Client: The target is an HPr family phosphocarrier protein from Tessaracoccus: MLPKLGAVGEQPPAATQQVSAQDGEASAEAVLVNETGLHARPAALFVAEARKFDADVQVSNGVIGPVSSTSSIGLATLNARKGDTLHLIGTGPEARQAVDALAAFIVGGFGE

The starting design is a 64-residue minibinder: SAYYLAKLDEYFLEAFNIVMAGDYDEKEFWKEYNKKIDKLPVEMNRYKRLFVSMMKEIIEEEKQ

In silico complex, binder last:
Amino acid sequence: MLPKLGAVGEQPPAATQQVSAQDGEASAEAVLVNETGLHARPAALFVAEARKFDADVQVSNGVIGPVSSTSSIGLATLNARKGDTLHLIGTGPEARQAVDALAAFIVGGFGE
Amino acid sequence: SAYYLAKLDEYFLEAFNIVMAGDYDEKEFWKEYNKKIDKLPVEMNRYKRLFVSMMKEIIEEEKQ
Repeated sequence: MLPKLGAVGEQPPAATQQVSAQDGEASAEAVLVNETGLHARPAALFVAEARKFDADVQVSNGVIGPVSSTSSIGLATLNARKGDTLHLIGTGPEARQAVDALAAFIVGGFGE
Repeated sequence: SAYYLAKLDEYFLEAFNIVMAGDYDEKEFWKEYNKKIDKLPVEMNRYKRLFVSMMKEIIEEEKQ
């Protein structure tokens, strides 16, 4: 049930509140912390992590993208480097879990 | 060519898993990896080289 903040409708498709697990879109941001950024090995590790979730996650660096979180060459084309912010937008049954886990994975340096 | 790019990515990730597991002979690895990607059309050669370059970097980092 959506909070009642003076609105009668309950579904603001562009609202700032998160949509829980139902057909909603989930998003997260994370700053790259590793020295090599999102290059060959981090990209492959990221794809492997993304495949654990039943969700479609698109990734951009704010300038290039979006690309699929399961495309190794797509991720490499972002040319994302240490200090860049990655924007994750997920849809699907596990979208919230996926974007949160992937953001943590980025901030944690891709499990390295 | 979206089909062939997906095949290259699939082969790359399979090869990546072998490298990260660490139980492989490097000479045999390259023989088998090149054998798989060489079957793809010549129009994919630029992408084959990109994936090979990425794999070389990963293997070199694992030796350190």

Where do they meet?

Consultant: Binder helices 1 and 3 lie against a mostly helical site. Their hydrophobic side chains cover the target's Ala40, Ala44, Leu45 and Ile73. Binder Asp9 hydrogen-bonds to target Ser72, binder Glu61 to target His39, and binder Glu62 forms a salt bridge with target Arg41. All structures and binding changes here come from computation, with no laboratory measurement.

Client: The first binder mutant is p.Asp9Ser + p.Met54Val. Asp9 bonds to the side chain and backbone of target Ser72, and Met54 rests on target Ala40.

Consultant: Computed binding goes down sharply, and no reliable complex emerges. Both side chains get shorter and may no longer reach their partners, but their effects can't be separated.

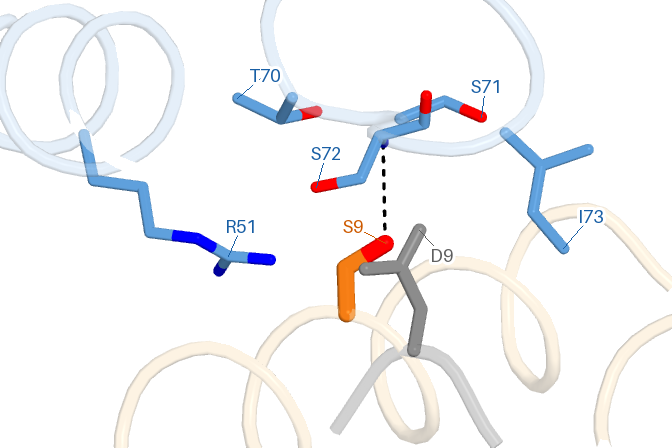
Binder p.Asp9Ser, with the old side chain gray, the new one orange, and target residues including Ser71, Ser72 and Ile73 blue. In every panel, a dashed line is a polar contact in that particular model; the description keeps to bonds found in a majority of the models.

Client: What about p.Arg49Lys in helix 3? Arg49 has no lasting contact with the target.

Consultant: The calculation favors it, so it becomes the incumbent, the design that further mutations build on. Lys49 makes no steady contact either. Binder Asp9 now touches target Ser71 and binder Leu13 reaches target Arg51, while binder Glu61 loses its hydrogen bond. The benefit is presumably indirect.

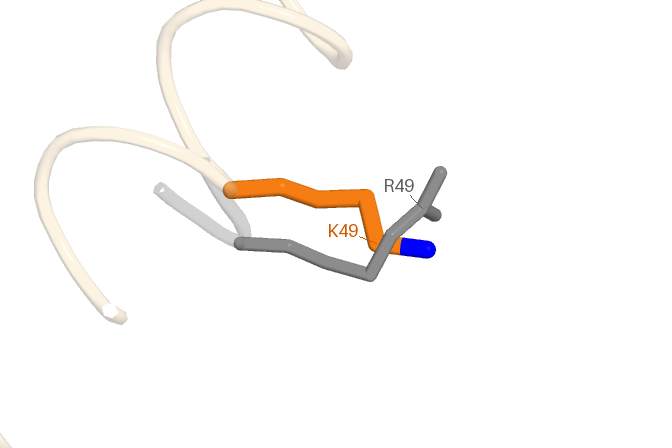
Binder p.Arg49Lys, with no target residue near enough to draw.

Client: And p.Tyr47His, where the tyrosine only grazes target Ile73?

Consultant: Predicted affinity is essentially unchanged, and the incumbent stays. Histidine grazes the same residue, so neither ring seems to contribute much in this pose.

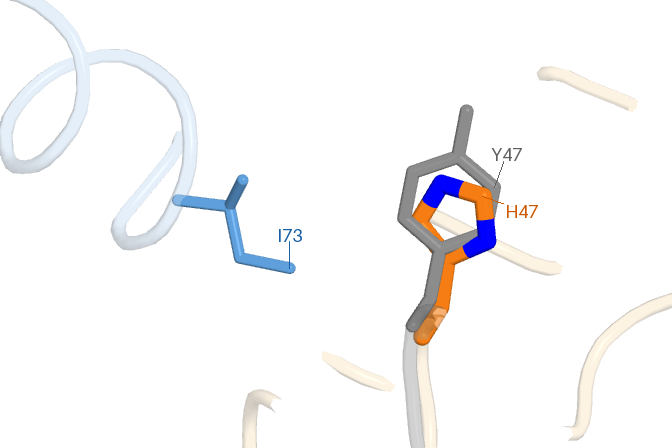
Binder p.Tyr47His beside target Ile73.

Client: Binder Ile58 lies against target Ala40 and Arg41. How does p.Ile58Tyr fare?

Consultant: It is a far poorer predicted binder, with no dependable placement on the target. The long aromatic side chain probably doesn't fit so close to the target helix.

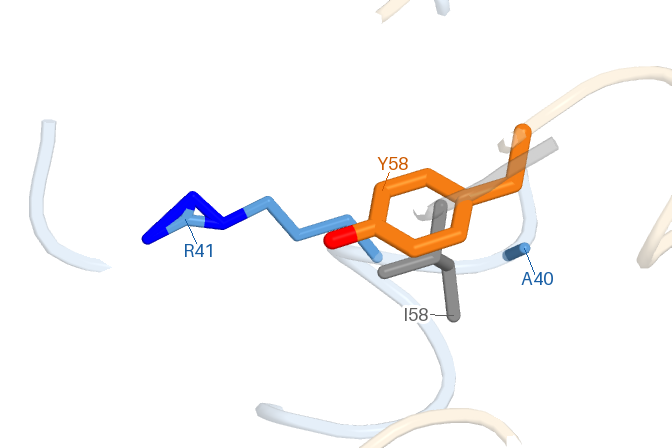
Binder p.Ile58Tyr beside target Ala40 and Arg41.

Client: In helix 1, p.Phe12Arg replaces a ring that covers target Ala44 and Ser72.

Consultant: The predicted effect is strongly negative, and the pose becomes uncertain. The mutation likely removes close packing and puts a charge where it is poorly solvated.

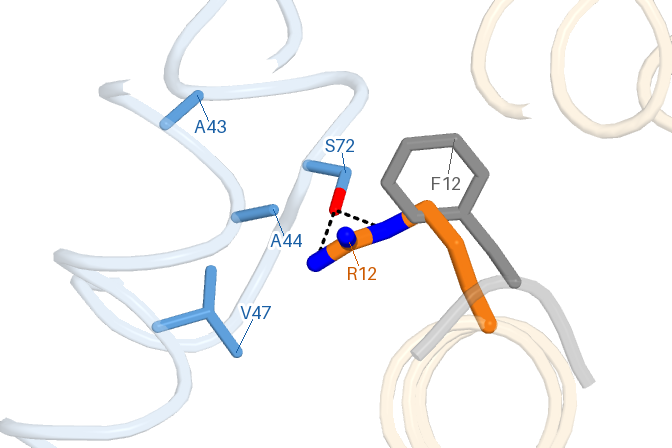
Binder p.Phe12Arg with target Ala43, Ala44, Val47 and Ser72.

Client: Take p.Phe51Trp + p.Met54Val. Phe51 touches target Ile73, and Met54 now spans target Ala40, Ser72 and Ile73.

Consultant: The pair is heavily disfavored by the calculation, leaving no trustworthy contacts to read. Tryptophan may crowd the interface, or valine may leave a gap and weaken the helix. Either could be responsible.

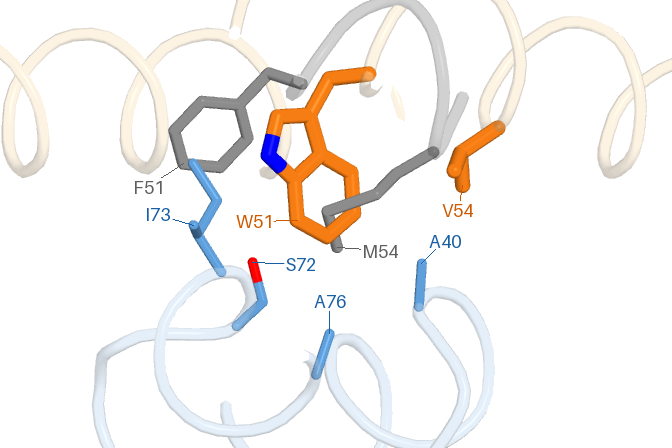
Binder p.Phe51Trp + p.Met54Val with target Ala40, Ser72, Ile73 and Ala76.

Client: Then p.Glu10Leu + p.Met54Leu? That changes the same methionine, plus a glutamate with no stable target partner.

Consultant: Predicted affinity decreases steeply, again without a settled pose. Branched leucine may fit badly where flexible methionine lies, though losing the charge at binder position 10 could matter too.

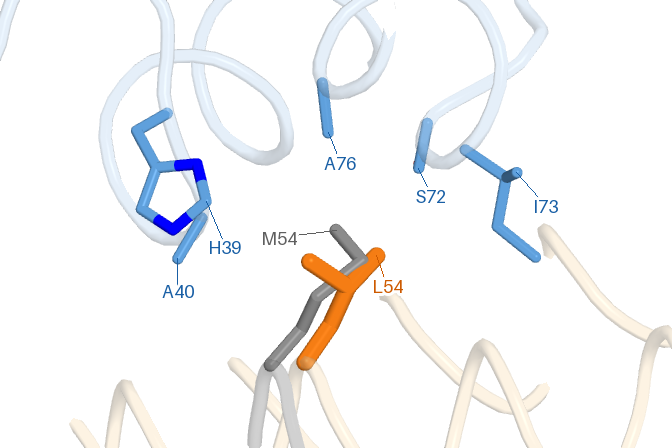
Binder p.Met54Leu with target residues including Ala40, Ile73 and Ala76.

Client: In p.Leu13Asp + p.Phe51Leu, Leu13 starts against target Ala44, Val47 and Arg51, and binder Phe51 against target Ile73.

Consultant: Computed binding holds about level, so neither mutation is kept. Asp13 forms a salt bridge with target Arg51, and binder Leu51 still touches target Ile73, as binder Leu8 now does in place of Leu50. Binder Asp9 trades a hydrogen bond to target Ser72 for bonds to Ser71 and the Ile73 backbone. The new polar contacts may offset the lost packing.

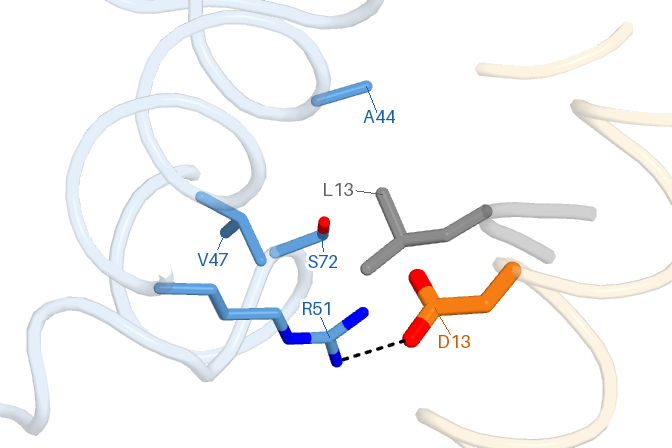
Binder p.Leu13Asp with target Ala44, Val47, Arg51 and Ser72.

Client: What does p.Met54Phe do alone, given that methionine's contacts with target Ala40, Ser72 and Ile73?

Consultant: Computed binding goes down. The ring keeps target Ala40 and Ile73 and adds Ala76, but loses Ser72. Hydrophobicity alone seems insufficient here, and methionine's slim, flexible shape may matter.

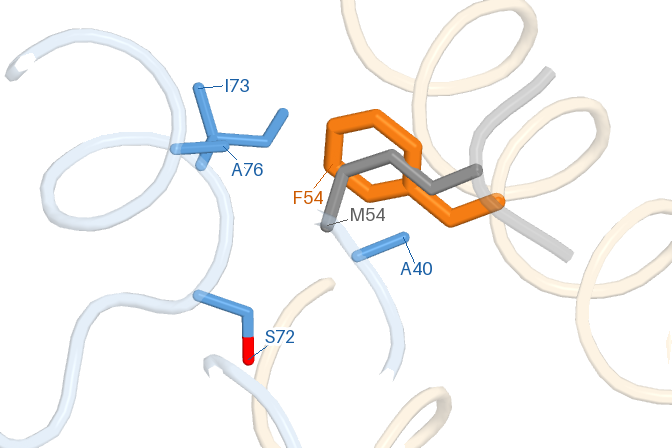
Binder p.Met54Phe with target Ala40, Ser72, Ile73 and Ala76.

Client: Next is p.Ile37Leu, in helix 2, where the isoleucine makes no consistent target contact.

Consultant: Predicted affinity increases greatly, making this the incumbent, with Lys49 retained. Leu37 also stays out of the interface, yet binder Leu5 and Leu8 now meet target Ile73. Binder Asp9 shifts a hydrogen bond from target Ser72 to Ser71, and binder Phe12 leaves target Ala44. Repacking within the binder may adjust how helix 1 sits.

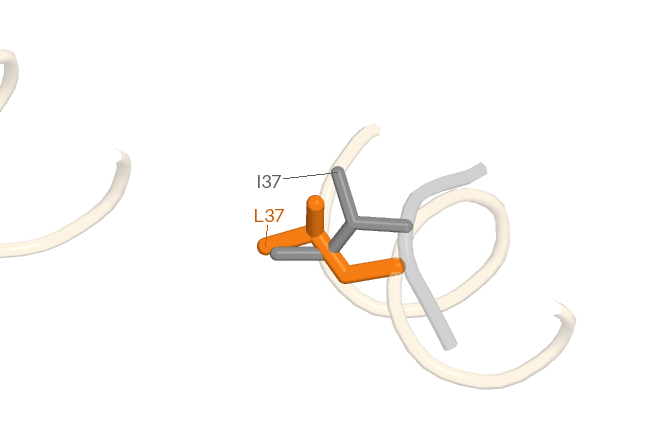
Binder p.Ile37Leu, with the old binder laid onto the new pose and no target residue close enough to show.

Client: Binder Phe12 now sits on target Ser72 and Ile73. What happens with p.Phe12Thr?

Consultant: The calculation strongly disfavors it and finds no convincing arrangement. With both threonine and arginine faring badly, this position appears to need a large hydrophobic side chain.

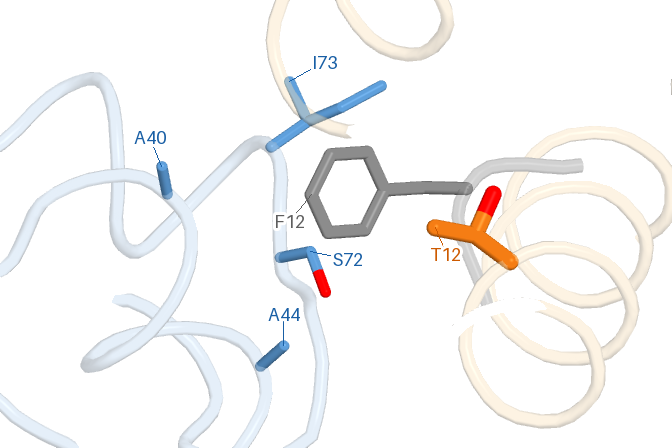
Binder p.Phe12Thr with target Ala40, Ala44, Ser72 and Ile73.

Client: And p.Ile58Ala, trimming the side chain that meets target Ala40 and Arg41?

Consultant: The predicted effect is roughly neutral, so Ile58 stays. Alanine only brushes target Ala40, and binder Glu57 loses that contact, but binder Phe12 picks it up and binder Leu50 reaches target Thr77. Position 58 apparently tolerates shrinking much better than tyrosine's bulk.

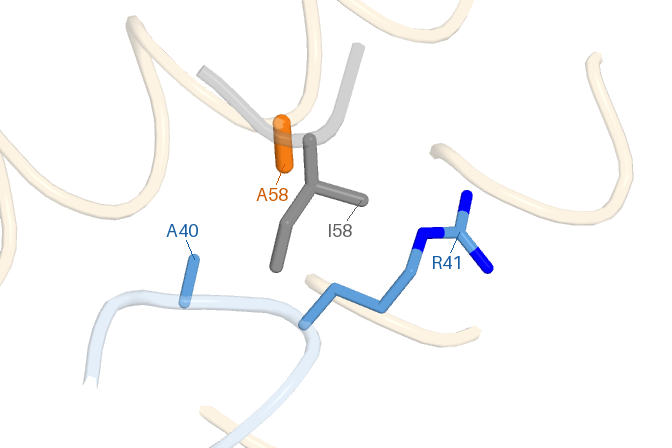
Binder p.Ile58Ala beside target Ala40 and Arg41.

Client: How about p.Val52Thr? That helix 3 valine has no regular contact with the target.

Consultant: This mutant is a much poorer predicted binder. Thr52 has no such contact either, but helix 1 rearranges. Binder Leu8 leaves target Ile73, and binder Asp9 gives up its bonds to target Ser71 and the Ile73 backbone for one to Ser72. Binder Phe12 and Leu13 gain contacts with target Ala44 and Arg51, respectively. A hydroxyl replacing a methyl may disturb the binder's own packing.

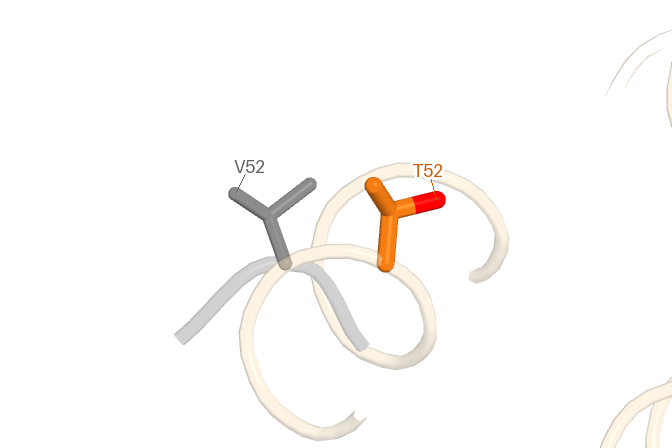
Binder p.Val52Thr, with no target residue within drawing range.

Client: Consider p.Phe16Tyr + p.Tyr47Leu. Phe16 lies on target Arg41 and Ala44, and Tyr47 by now on target Ile73 and Thr77.

Consultant: Computed binding goes up, and both mutations join the incumbent. Tyr16 keeps only target Ala44, and Leu47 only target Ile73. Meanwhile binder Phe12 regains target Ala44 and binder Leu50 takes over target Thr77. The surfaces may fit better overall, but neither mutation can be credited alone.

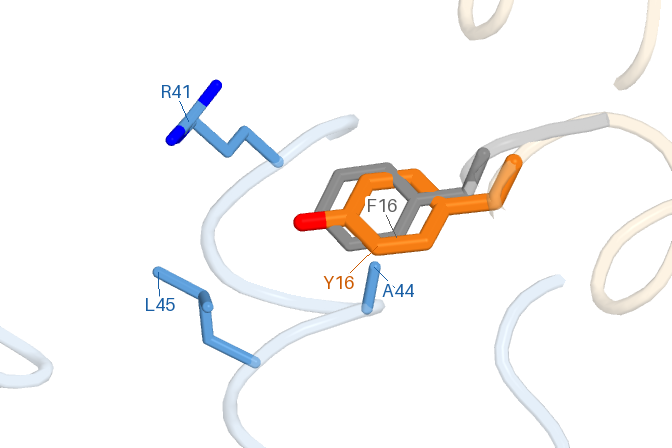
Binder p.Phe16Tyr with target Arg41, Ala44 and Leu45.

Client: What of p.Leu5Ser + p.Ser53Asn? Leu5 presses on target Ile73, while Ser53 scarcely reaches target His39.

Consultant: The predicted effect is large and negative. Neither new residue holds a target contact, and binder Glu57 comes off target Ala40. Lost hydrophobic cover on target Ile73 is a plausible cause, though asparagine could also unsettle helix 3.

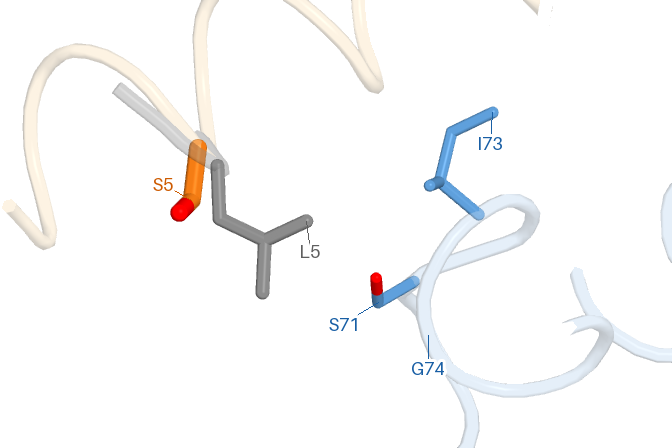
Binder p.Leu5Ser with target Ser71, Ile73 and Gly74.

Client: Then there is p.Asp9Leu + p.Tyr16Phe. Asp9 hydrogen-bonds to target Ser71 and the backbone of Ser72 and Ile73, and binder Tyr16 touches target Ala44.

Consultant: Computed binding drops a long way, and the complex is no longer well defined. Leucine's side chain can't make those bonds, and earlier incumbents accommodate Phe16, so suspicion falls on position 9, although that mutation isn't isolated.

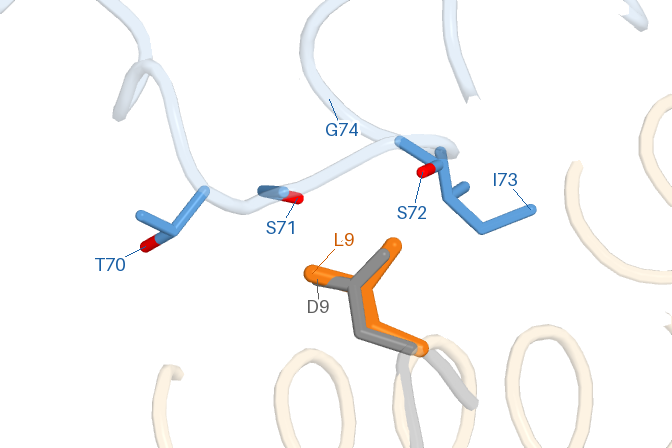
Binder p.Asp9Leu, laid onto the earlier design's pose, with target residues including Ser71, Ser72 and Ile73.

Client: And p.Tyr16Val, removing the ring that rests on target Ala44?

Consultant: Predicted affinity decreases greatly. Valine still touches target Ala44, and binder Leu50 loses target Thr77, which hardly explains so large a fall. Aromatic bulk may help set the binder's angle, or valine may suit the helix poorly.

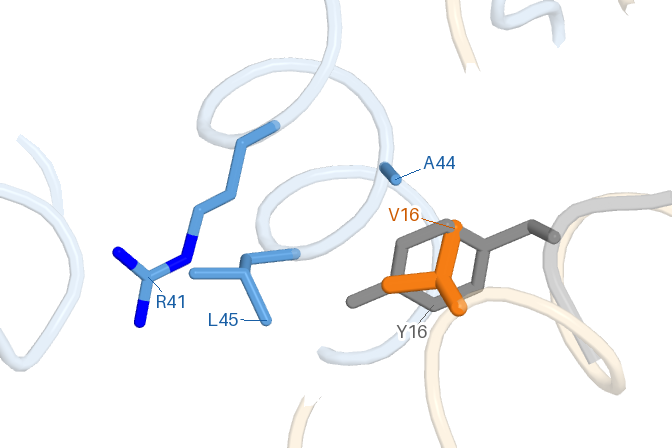
Binder p.Tyr16Val with target Arg41, Ala44 and Leu45.

Client: Which design comes out best?

Consultant: The one carrying p.Phe16Tyr + p.Ile37Leu + p.Tyr47Leu + p.Arg49Lys. It is a far better predicted binder than the start, with a confidently modelled interface: SAYYLAKLDEYFLEAYNIVMAGDYDEKEFWKEYNKKLDKLPVEMNRLKKLFVSMMKEIIEEEKQ

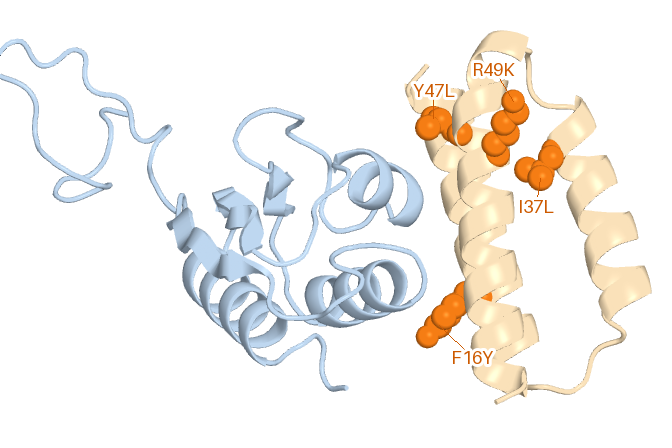
The final complex, with the target pale blue, the binder pale orange, and side chains that differ from the start as orange spheres.

Client: So what does this target want from a binder?

Consultant: The predictions favor a hydrophobic collar around target Ile73, made from binder Leu5, Leu8, Phe12, Leu47 and Phe51. Beside it, they favor binder Asp9, whose carboxylate suits the hydroxyl of target Ser71 and the neighboring backbone. Over target Ala44 they prefer aromatic rings at binder positions 12 and 16, and between target Ala40 and Ala76 a methionine at 54. The best model also pairs binder Glu57 with target His39 and binder Glu62 with target Arg41, though no mutant tests either.

They argue against polar or charged residues at binder position 12, valine at 16, and bulky rings at 54 or 58. Replacing binder Leu5 or Asp9 looks risky, on the evidence of paired mutations only. Positions outside the interface count as well: the calculation favors leucine at 37, lysine at 49, and valine over threonine at 52, probably through how they position the contacting helices.